# Nanobody recognition of a DUF86 domain-containing protein

The target is a DUF86 domain-containing protein from Actinomycetes.

Target sequence: MTTREQERTVACLRDFLRFSDTAARVIVARGKAAYDADEALRLAAESILHKLGEAVARLPDDFTAANPEVSWRAMKATRNLVAHGCDHVDYDILWAALAHRLPLEAERVRRILDQLSP

Starting nanobody, numbered sequentially: QLQLVESGGGLVQAGGSLRLSCTASGSAASMGWFRQGPGKEREFVASIAEIFGLEYYADSVKGRFTISRDNAKNTLYLQMNSLKSEDTAVYYCAAARKNVPRGDMNHWGKGTRVTVSS

In silico complex, binder last:
């Protein structure tokens, strides 16, 4: 991985972690009941997950292959949340992603970033 | 056309286990298992999404059934443990090529029969 590639990779990982922190503060901290009652929170969840997926999509393939402990493919799939047409997103799936899976993945990403930016 | 072929059904005693398989002719974004007991409506059993690999289970099977998928083989599994007579049903594999709401699967297998005897 070149120096320019490493700089872009670090920037992508920082963006990912920033979006992850936002999801925790803005959505997950409000609780499932508030999320179910508030369309604005559900739309925010769509947007945040899309941004997380975009950040993962910008990572070089050799980088993601070298760090298989993170579920890169599964998180990249969150870009499909803004699909054109009649398809709709299951908001319970988005909540589970933000509340139960994202914190685990973000911790793994933080450890990787710490190794790249001592 | 995405085709789904179930296997692994059979007769089993209560308390026993079975593993169902479903081979897909191509990739799918969401896959799941539904079942229809005698004289009953088809009901959701479990699903797994490409987004974070999230698993969802009907309350009646939580803790007893485990869904999983092998994306390299386009194969979905349902491990059914601690089987009860009320689990007797035809089990259908279902899939969608796009991320869709739970229950809005648009590709279906022909089903595999599971009979749980007392």
């Amino acid at each position: 991985m070149t120096t320019r590639e490493q700089e872009r990779t670090v920037a992508c990982l920082r963006d990912f972690l920033r979006f992850s922190d936002t999801a925790a503060r803005v959505i997950v901290a409000r609780g499932k009941a508030a999320y179910d009652a508030d369309e604005a929170l559900r739309l925010a969840a769509e947007s945040i997950l899309h941004k997380l997926g975009e950040a993962v999509a910008r990572l070089p393939d050799d980088f993601t292959a070298a760090n298989p402990e993170v579920s890169w493919r599964a998180m990249k799939a969150t870009r499909n949340l803004v699909a054109h047409g009649c398809d709709h997103v299951d908001y319970d799936i988005l909540w589970a992603a933000l509340a139960h899976r994202l914190p685990l993945e973000a911790e793994r990403v933080r450890r990787i970033l710490d190794q790249l930016s001592p | 056309q995405l085709q789904l072929v179930e296997s692994g059904g059979g007769l089993v005693q209560a308390g026993g286990s079975l593993r169902l398989s479903c081979t897909a002719s191509g990739s799918a974004a969401s896959m799941g298992w539904f079942r229809q007991g005698p004289g009953k409506e088809r009901e959701f059993v479990a699903s797994i999404a490409e987004i974070f690999g999230l698993e969802y289970y009907a309350d009646s099977v939580k803790g007893r059934f485990t869904i999983s998928r092998d994306n390299a083989k386009n194969t979905l599994y349902l491990q059914m443990n601690s089987l009860k007579s009320e689990d007797t049903a035809v089990y259908y594999c279902a899939a969608a090529r796009k991320n869709v709401p739970r229950g809005d699967m648009n590709h279906w297998g022909k089903g595999t029969r599971v009979t749980v005897s007392s």

Every structure and outcome here comes from computational prediction, not from an assay.

## E50M and R102K

In the binder's CDR2 loop, E50 rests against target A77; in CDR3, R102 has no consistent partner. Relative to the starting baseline, E50M with R102K weakens the predicted interaction. No reliable pose emerges, so contacts cannot explain the loss.

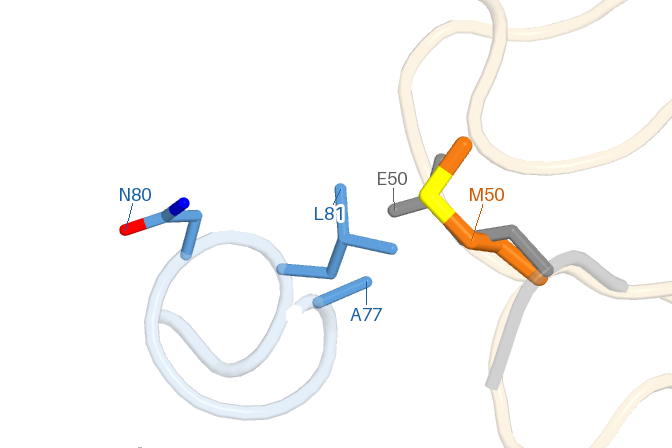
E50M beside target A77, N80 and L81, with the old side chain gray, the new one orange and target residues blue. Here and below, any dashes link polar atoms that lie close in one sampled model; the description keeps to bonds found in a majority of the models.

## V100I

Binder V100, in CDR3, makes no lasting contact. With V100I, the binder is predicted to grip the target better, and this design becomes the baseline. I100 grazes target D90 and I93, while binder Y56 now settles against I93. The extra methyl group may help the loops close around this hydrophobic residue.

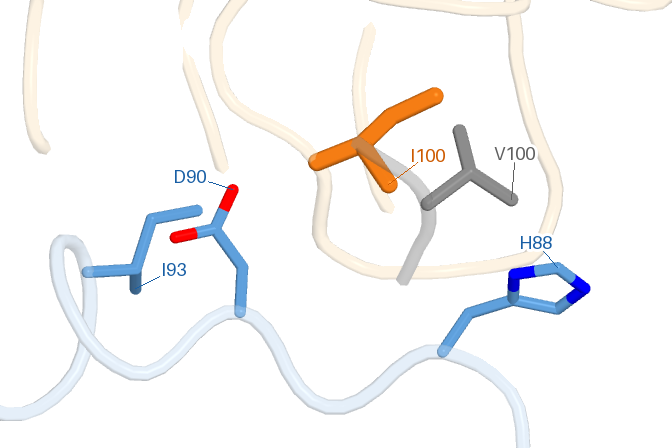
V100I near target H88, D90 and I93, with the old binder overlaid on the new pose.

## E50Y

Tyrosine replaces binder E50, which lies against target A77. Compared with the baseline, this produces far looser predicted binding. The binder cannot be placed with confidence; the bulky ring, the missing charge or both may be responsible.

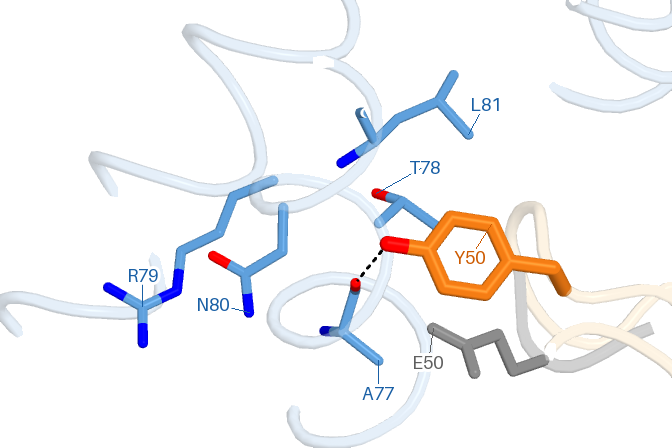
E50Y beside target A77, N80 and L81.

## G53D and L54I

In CDR2, binder G53 skims target A74 and R101, while binder L54 covers target I93, A96, A97 and R101. G53D with L54I is a predicted gain for binding, and both are kept. D53 forms a salt bridge with target R73 and a backbone hydrogen bond to R101; I54 retains I93, A96 and A97. An acid plausibly suits the neighboring arginines, though neither substitution is tested alone.

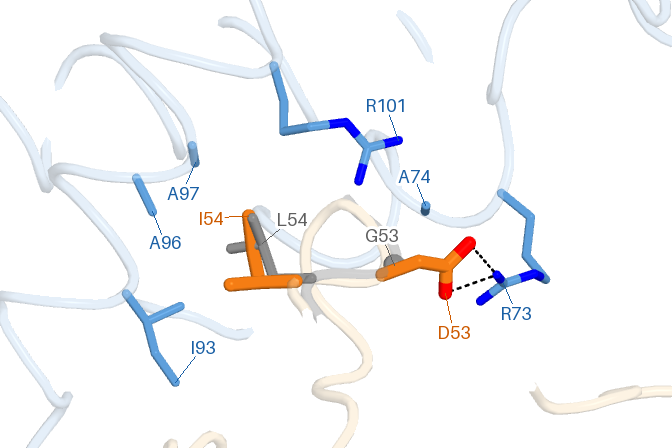
G53D and L54I among target R73, A74, I93, A96, A97 and R101.

## F52Y, D53G and I54E

Binder F52 nestles among target L49, M75, T78, A97, R101, L102 and E105, its backbone hydrogen-bonded to A74 and R101. Binder D53 pairs with target R73, and binder I54 covers target I93, A96 and A97. Against the baseline, this design ranks far lower for predicted binding. It has no dependable pose. Adding a hydroxyl and a charge at largely nonpolar sites is probably costly, as may be losing the salt bridge.

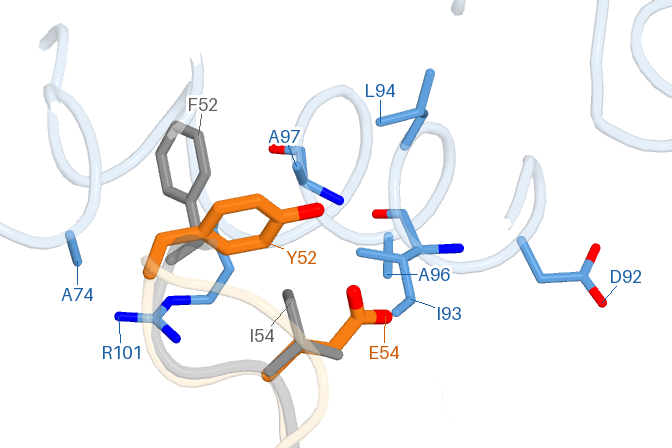
F52Y and I54E overlaid on the earlier pose, near target A74, I93, A97 and R101.

## E50A, F52L and I100L

Binder E50 touches target A77, binder F52 fills its pocket, and binder I100 brushes target D90 and I93. Together, the substitutions make the modelled interaction much weaker. The pose is uncertain. Leucine may underfill the phenylalanine pocket, but its effect cannot be separated from the others.

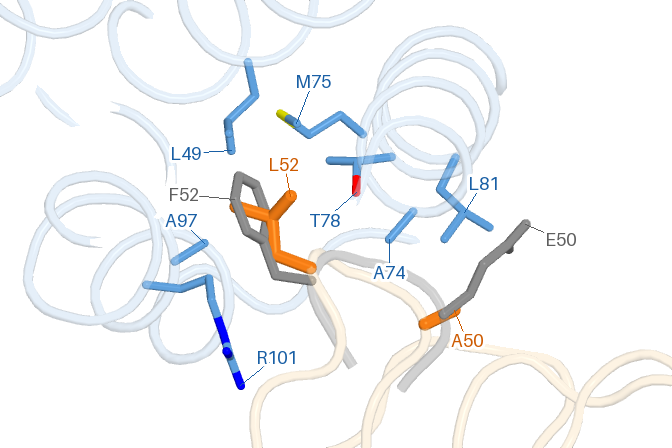
F52L and E50A with target L49, M75, T78, A97 and R101.

## D53G, E55T and N99G

Binder D53 bonds to target R73 and R101, binder E55 has no regular partner, and binder N99 grazes target D90 and I93. With these substitutions, the predicted grip is worse. G53 only skims target R101, and G99 lightly meets target N80, L81, D87 and H88. Binder I100 gains packing on target I93, but binder P101 loses its hold on D90 and I93. The missing salt bridge and two flexible glycines may both contribute.

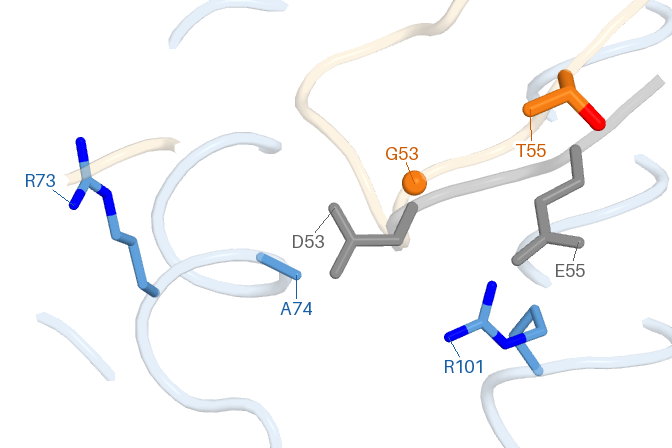
D53G and E55T with target R73, A74 and R101.

## I51V, F52V and P101T

Binder I51 lies against target A77, T78, L81 and I93, next to binder F52 in its pocket; binder P101 rests on target D90 and I93. Replacing all three produces far looser computed binding. No trustworthy pose results. The two valines probably leave too little hydrophobic bulk against the target's helices.

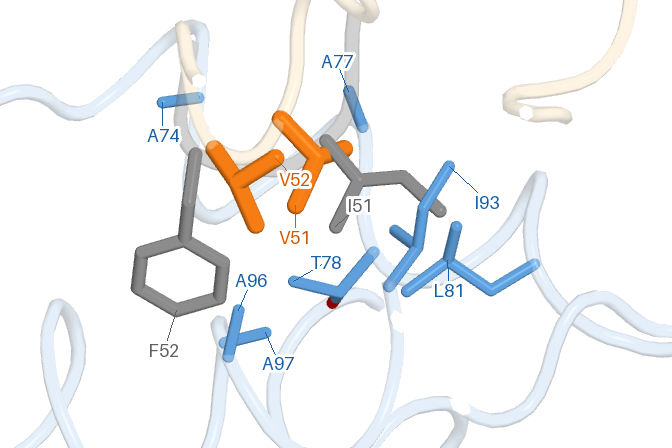
F52V and I51V with target A74, A77, T78, L81 and I93.

## E50R

This substitution reverses the charge of binder E50, which contacts target A77. It is a predicted loss for binding. R50 still reaches A77, but binder I51 no longer does. Repulsion from nearby target R73 may add to the disturbed packing.

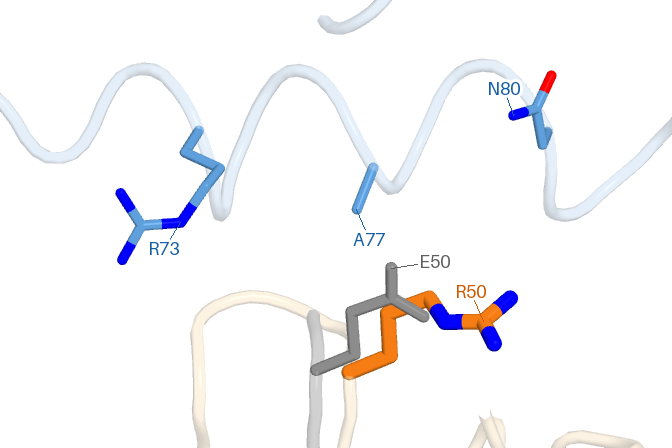
E50R near target R73, A77 and N80.

## I54W

Binder I54 sits on target I93, A96 and A97. Benchmarked against the baseline, I54W ranks far lower for predicted binding. The complex has no reliable arrangement, suggesting that this helical surface accepts leucine or isoleucine but cannot accommodate an indole ring.

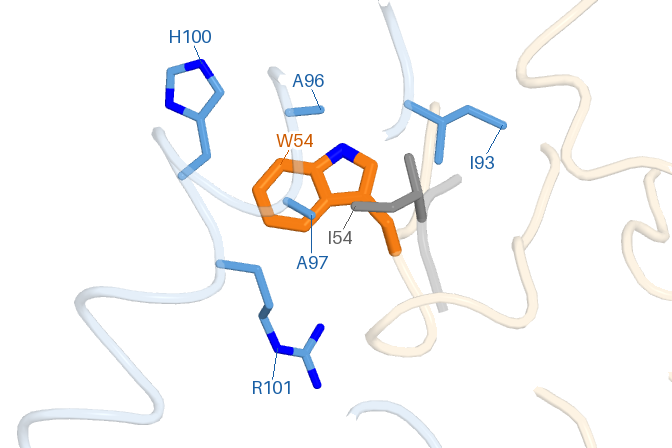
I54W beside target I93, A96, A97, H100 and R101.

## E50V, F52E and I54L

Binder E50 contacts target A77, binder F52 occupies the pocket, and binder I54 covers target I93, A96 and A97. The substitutions make the predicted interaction far weaker than the baseline's. The pose is unresolved. Burying glutamate in place of phenylalanine is a likely cause, though E50V may share the blame.

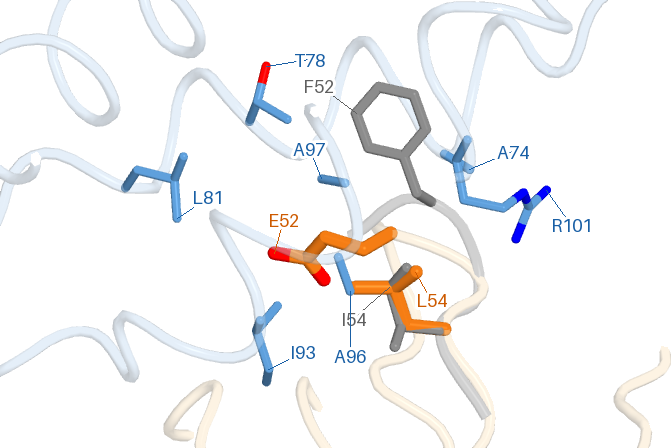
F52E and I54L overlaid on the earlier pose, near target T78, I93, A97 and R101.

## A29N, N99R and P101L

Binder A29, in CDR1, has no stable contact. Binder N99 grazes target D90 and I93, where binder P101 packs. With all three substitutions, the binder is expected to grip better, and they join the baseline.

N29 brushes target N80, R99 lies against target H88, and L101 lightly touches target H88, D90 and I93. Binder A49 and I100 gain packing on I93, and I100 forms a backbone-to-backbone hydrogen bond with D90. Binder I51 loses target L81, and binder D53 its backbone bond to target R101. A better-seated CDR3 may outweigh those losses.

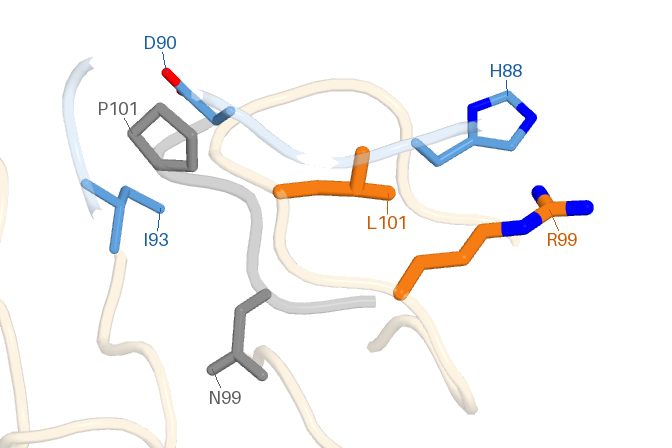
P101L and N99R near target H88, D90 and I93, with the old binder overlaid on the new pose.

## K98R

Binder K98 only just reaches target H84. K98R produces about equivalent predicted binding and is not kept. R98 does add a salt bridge and a backbone hydrogen bond with target D87. On a target loop, such bonds may barely repay the cost of shedding water.

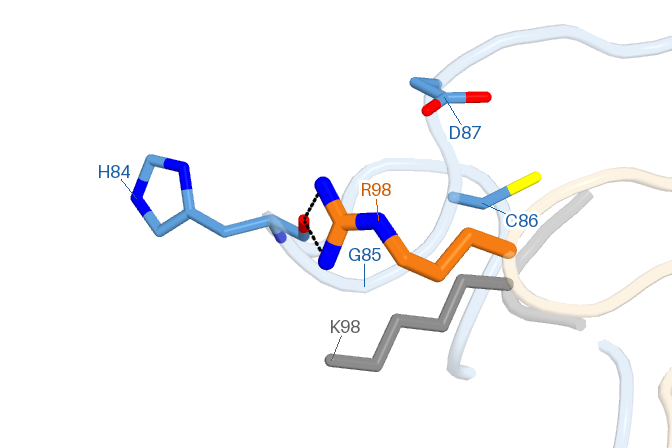
K98R beside target H84, G85, C86 and D87.

## D53Y, R99T and L101Q

Binder D53 now merely skims target A74 and R101. Binder R99 rests on target H88, and binder L101 brushes H88, D90 and I93. The combination is roughly binding-neutral in the prediction, so the baseline stands. Y53 packs against target A74, T99 grazes target V82, D87, H88 and V89, and Q101 hydrogen-bonds to the H88 backbone. Binder E50 gains a salt bridge with target R73, and binder I100 reaches target L81. Gains and losses may cancel.

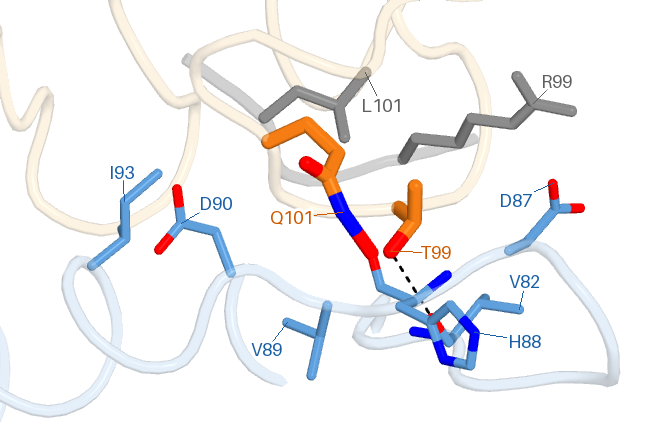
L101Q and R99T with target V82, D87, H88, V89 and D90.

## F52Q and Y56W

Binder F52 sits among target M75, T78, A97, R101 and L102. Binder Y56 leans on target I93 and hydrogen-bonds to the backbone of target D92. This design ranks far below the baseline for predicted binding. It cannot be placed reliably. Glutamine probably suits the pocket poorly, and tryptophan lacks tyrosine's hydroxyl.

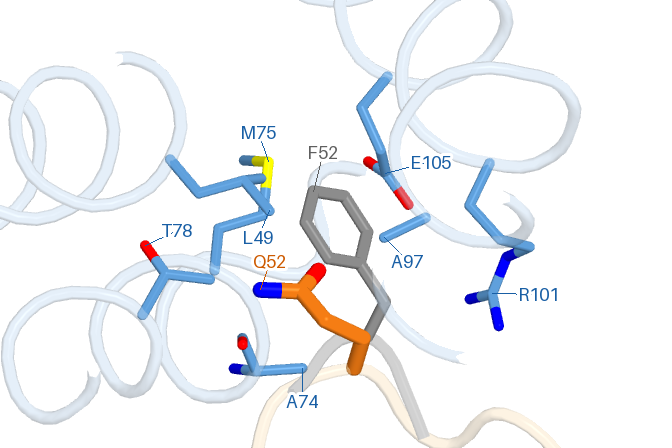
F52Q overlaid on the earlier pose, among target L49, M75, T78, A97 and R101.

## A96N, K98E and G103Y

In CDR3, binder A96 and G103 have no consistent partners, while binder K98 grazes target H84. The substitutions strengthen the predicted interaction and are kept. N96 and Y103 find no steady partners either, and E98 still only grazes H84. Elsewhere, binder E50 gains a salt bridge with target R73, and binder Y56 a further hydrogen bond to target D92. The benefit appears indirect, since contacts at the substituted positions do not explain it.

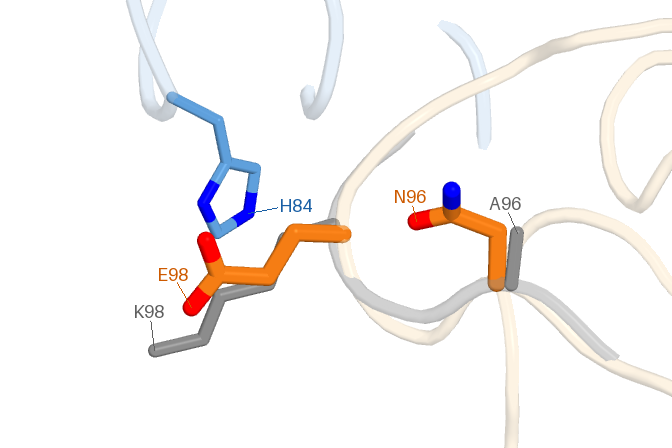
K98E and A96N with target H84.

## What the target favors

The best design carries A29N, G53D, L54I, A96N, K98E, N99R, V100I, P101L and G103Y. It ranks far above the start for predicted binding, with a confidently modelled interface.

Final sequence: QLQLVESGGGLVQAGGSLRLSCTASGSANSMGWFRQGPGKEREFVASIAEIFDIEYYADSVKGRFTISRDNAKNTLYLQMNSLKSEDTAVYYCAANRERILRYDMNHWGKGTRVTVSS

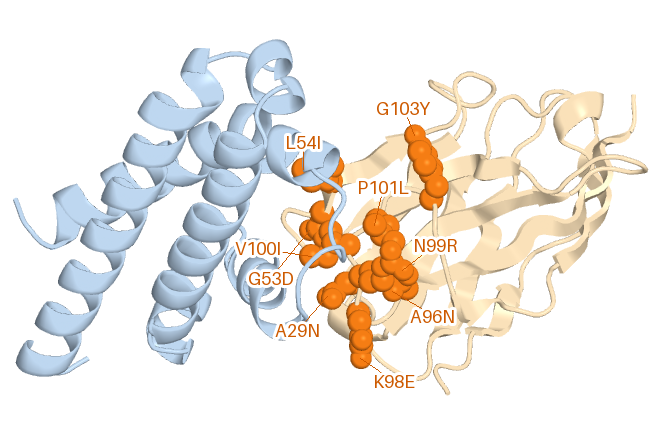
The final complex, with the target pale blue, the binder pale orange and side chains that differ from the start as orange spheres.

The predictions favor a hydrophobic core in the binder's CDR2: I51 on target A77, T78 and I93, F52 in the pocket around target M75, A97 and L102, and a medium aliphatic residue at 54 over target I93, A96 and A97. At its edges, the binder's acids at 50 and 53 pair with target R73, though 53 tolerates tyrosine in one combination, and binder Y56 bonds to target D92.

In CDR3, they favor I100 against target L81, V89 and I93, with backbone bonds to H88 and D90. Binder R102 forms salt bridges with target D90 and D92, while binder positions 99 and 101 appear more permissive.

The predictions disfavor tyrosine or arginine at binder position 50 and tryptophan at 54. They also argue for keeping F52: every design that replaces it fares far worse, although each carries other substitutions too.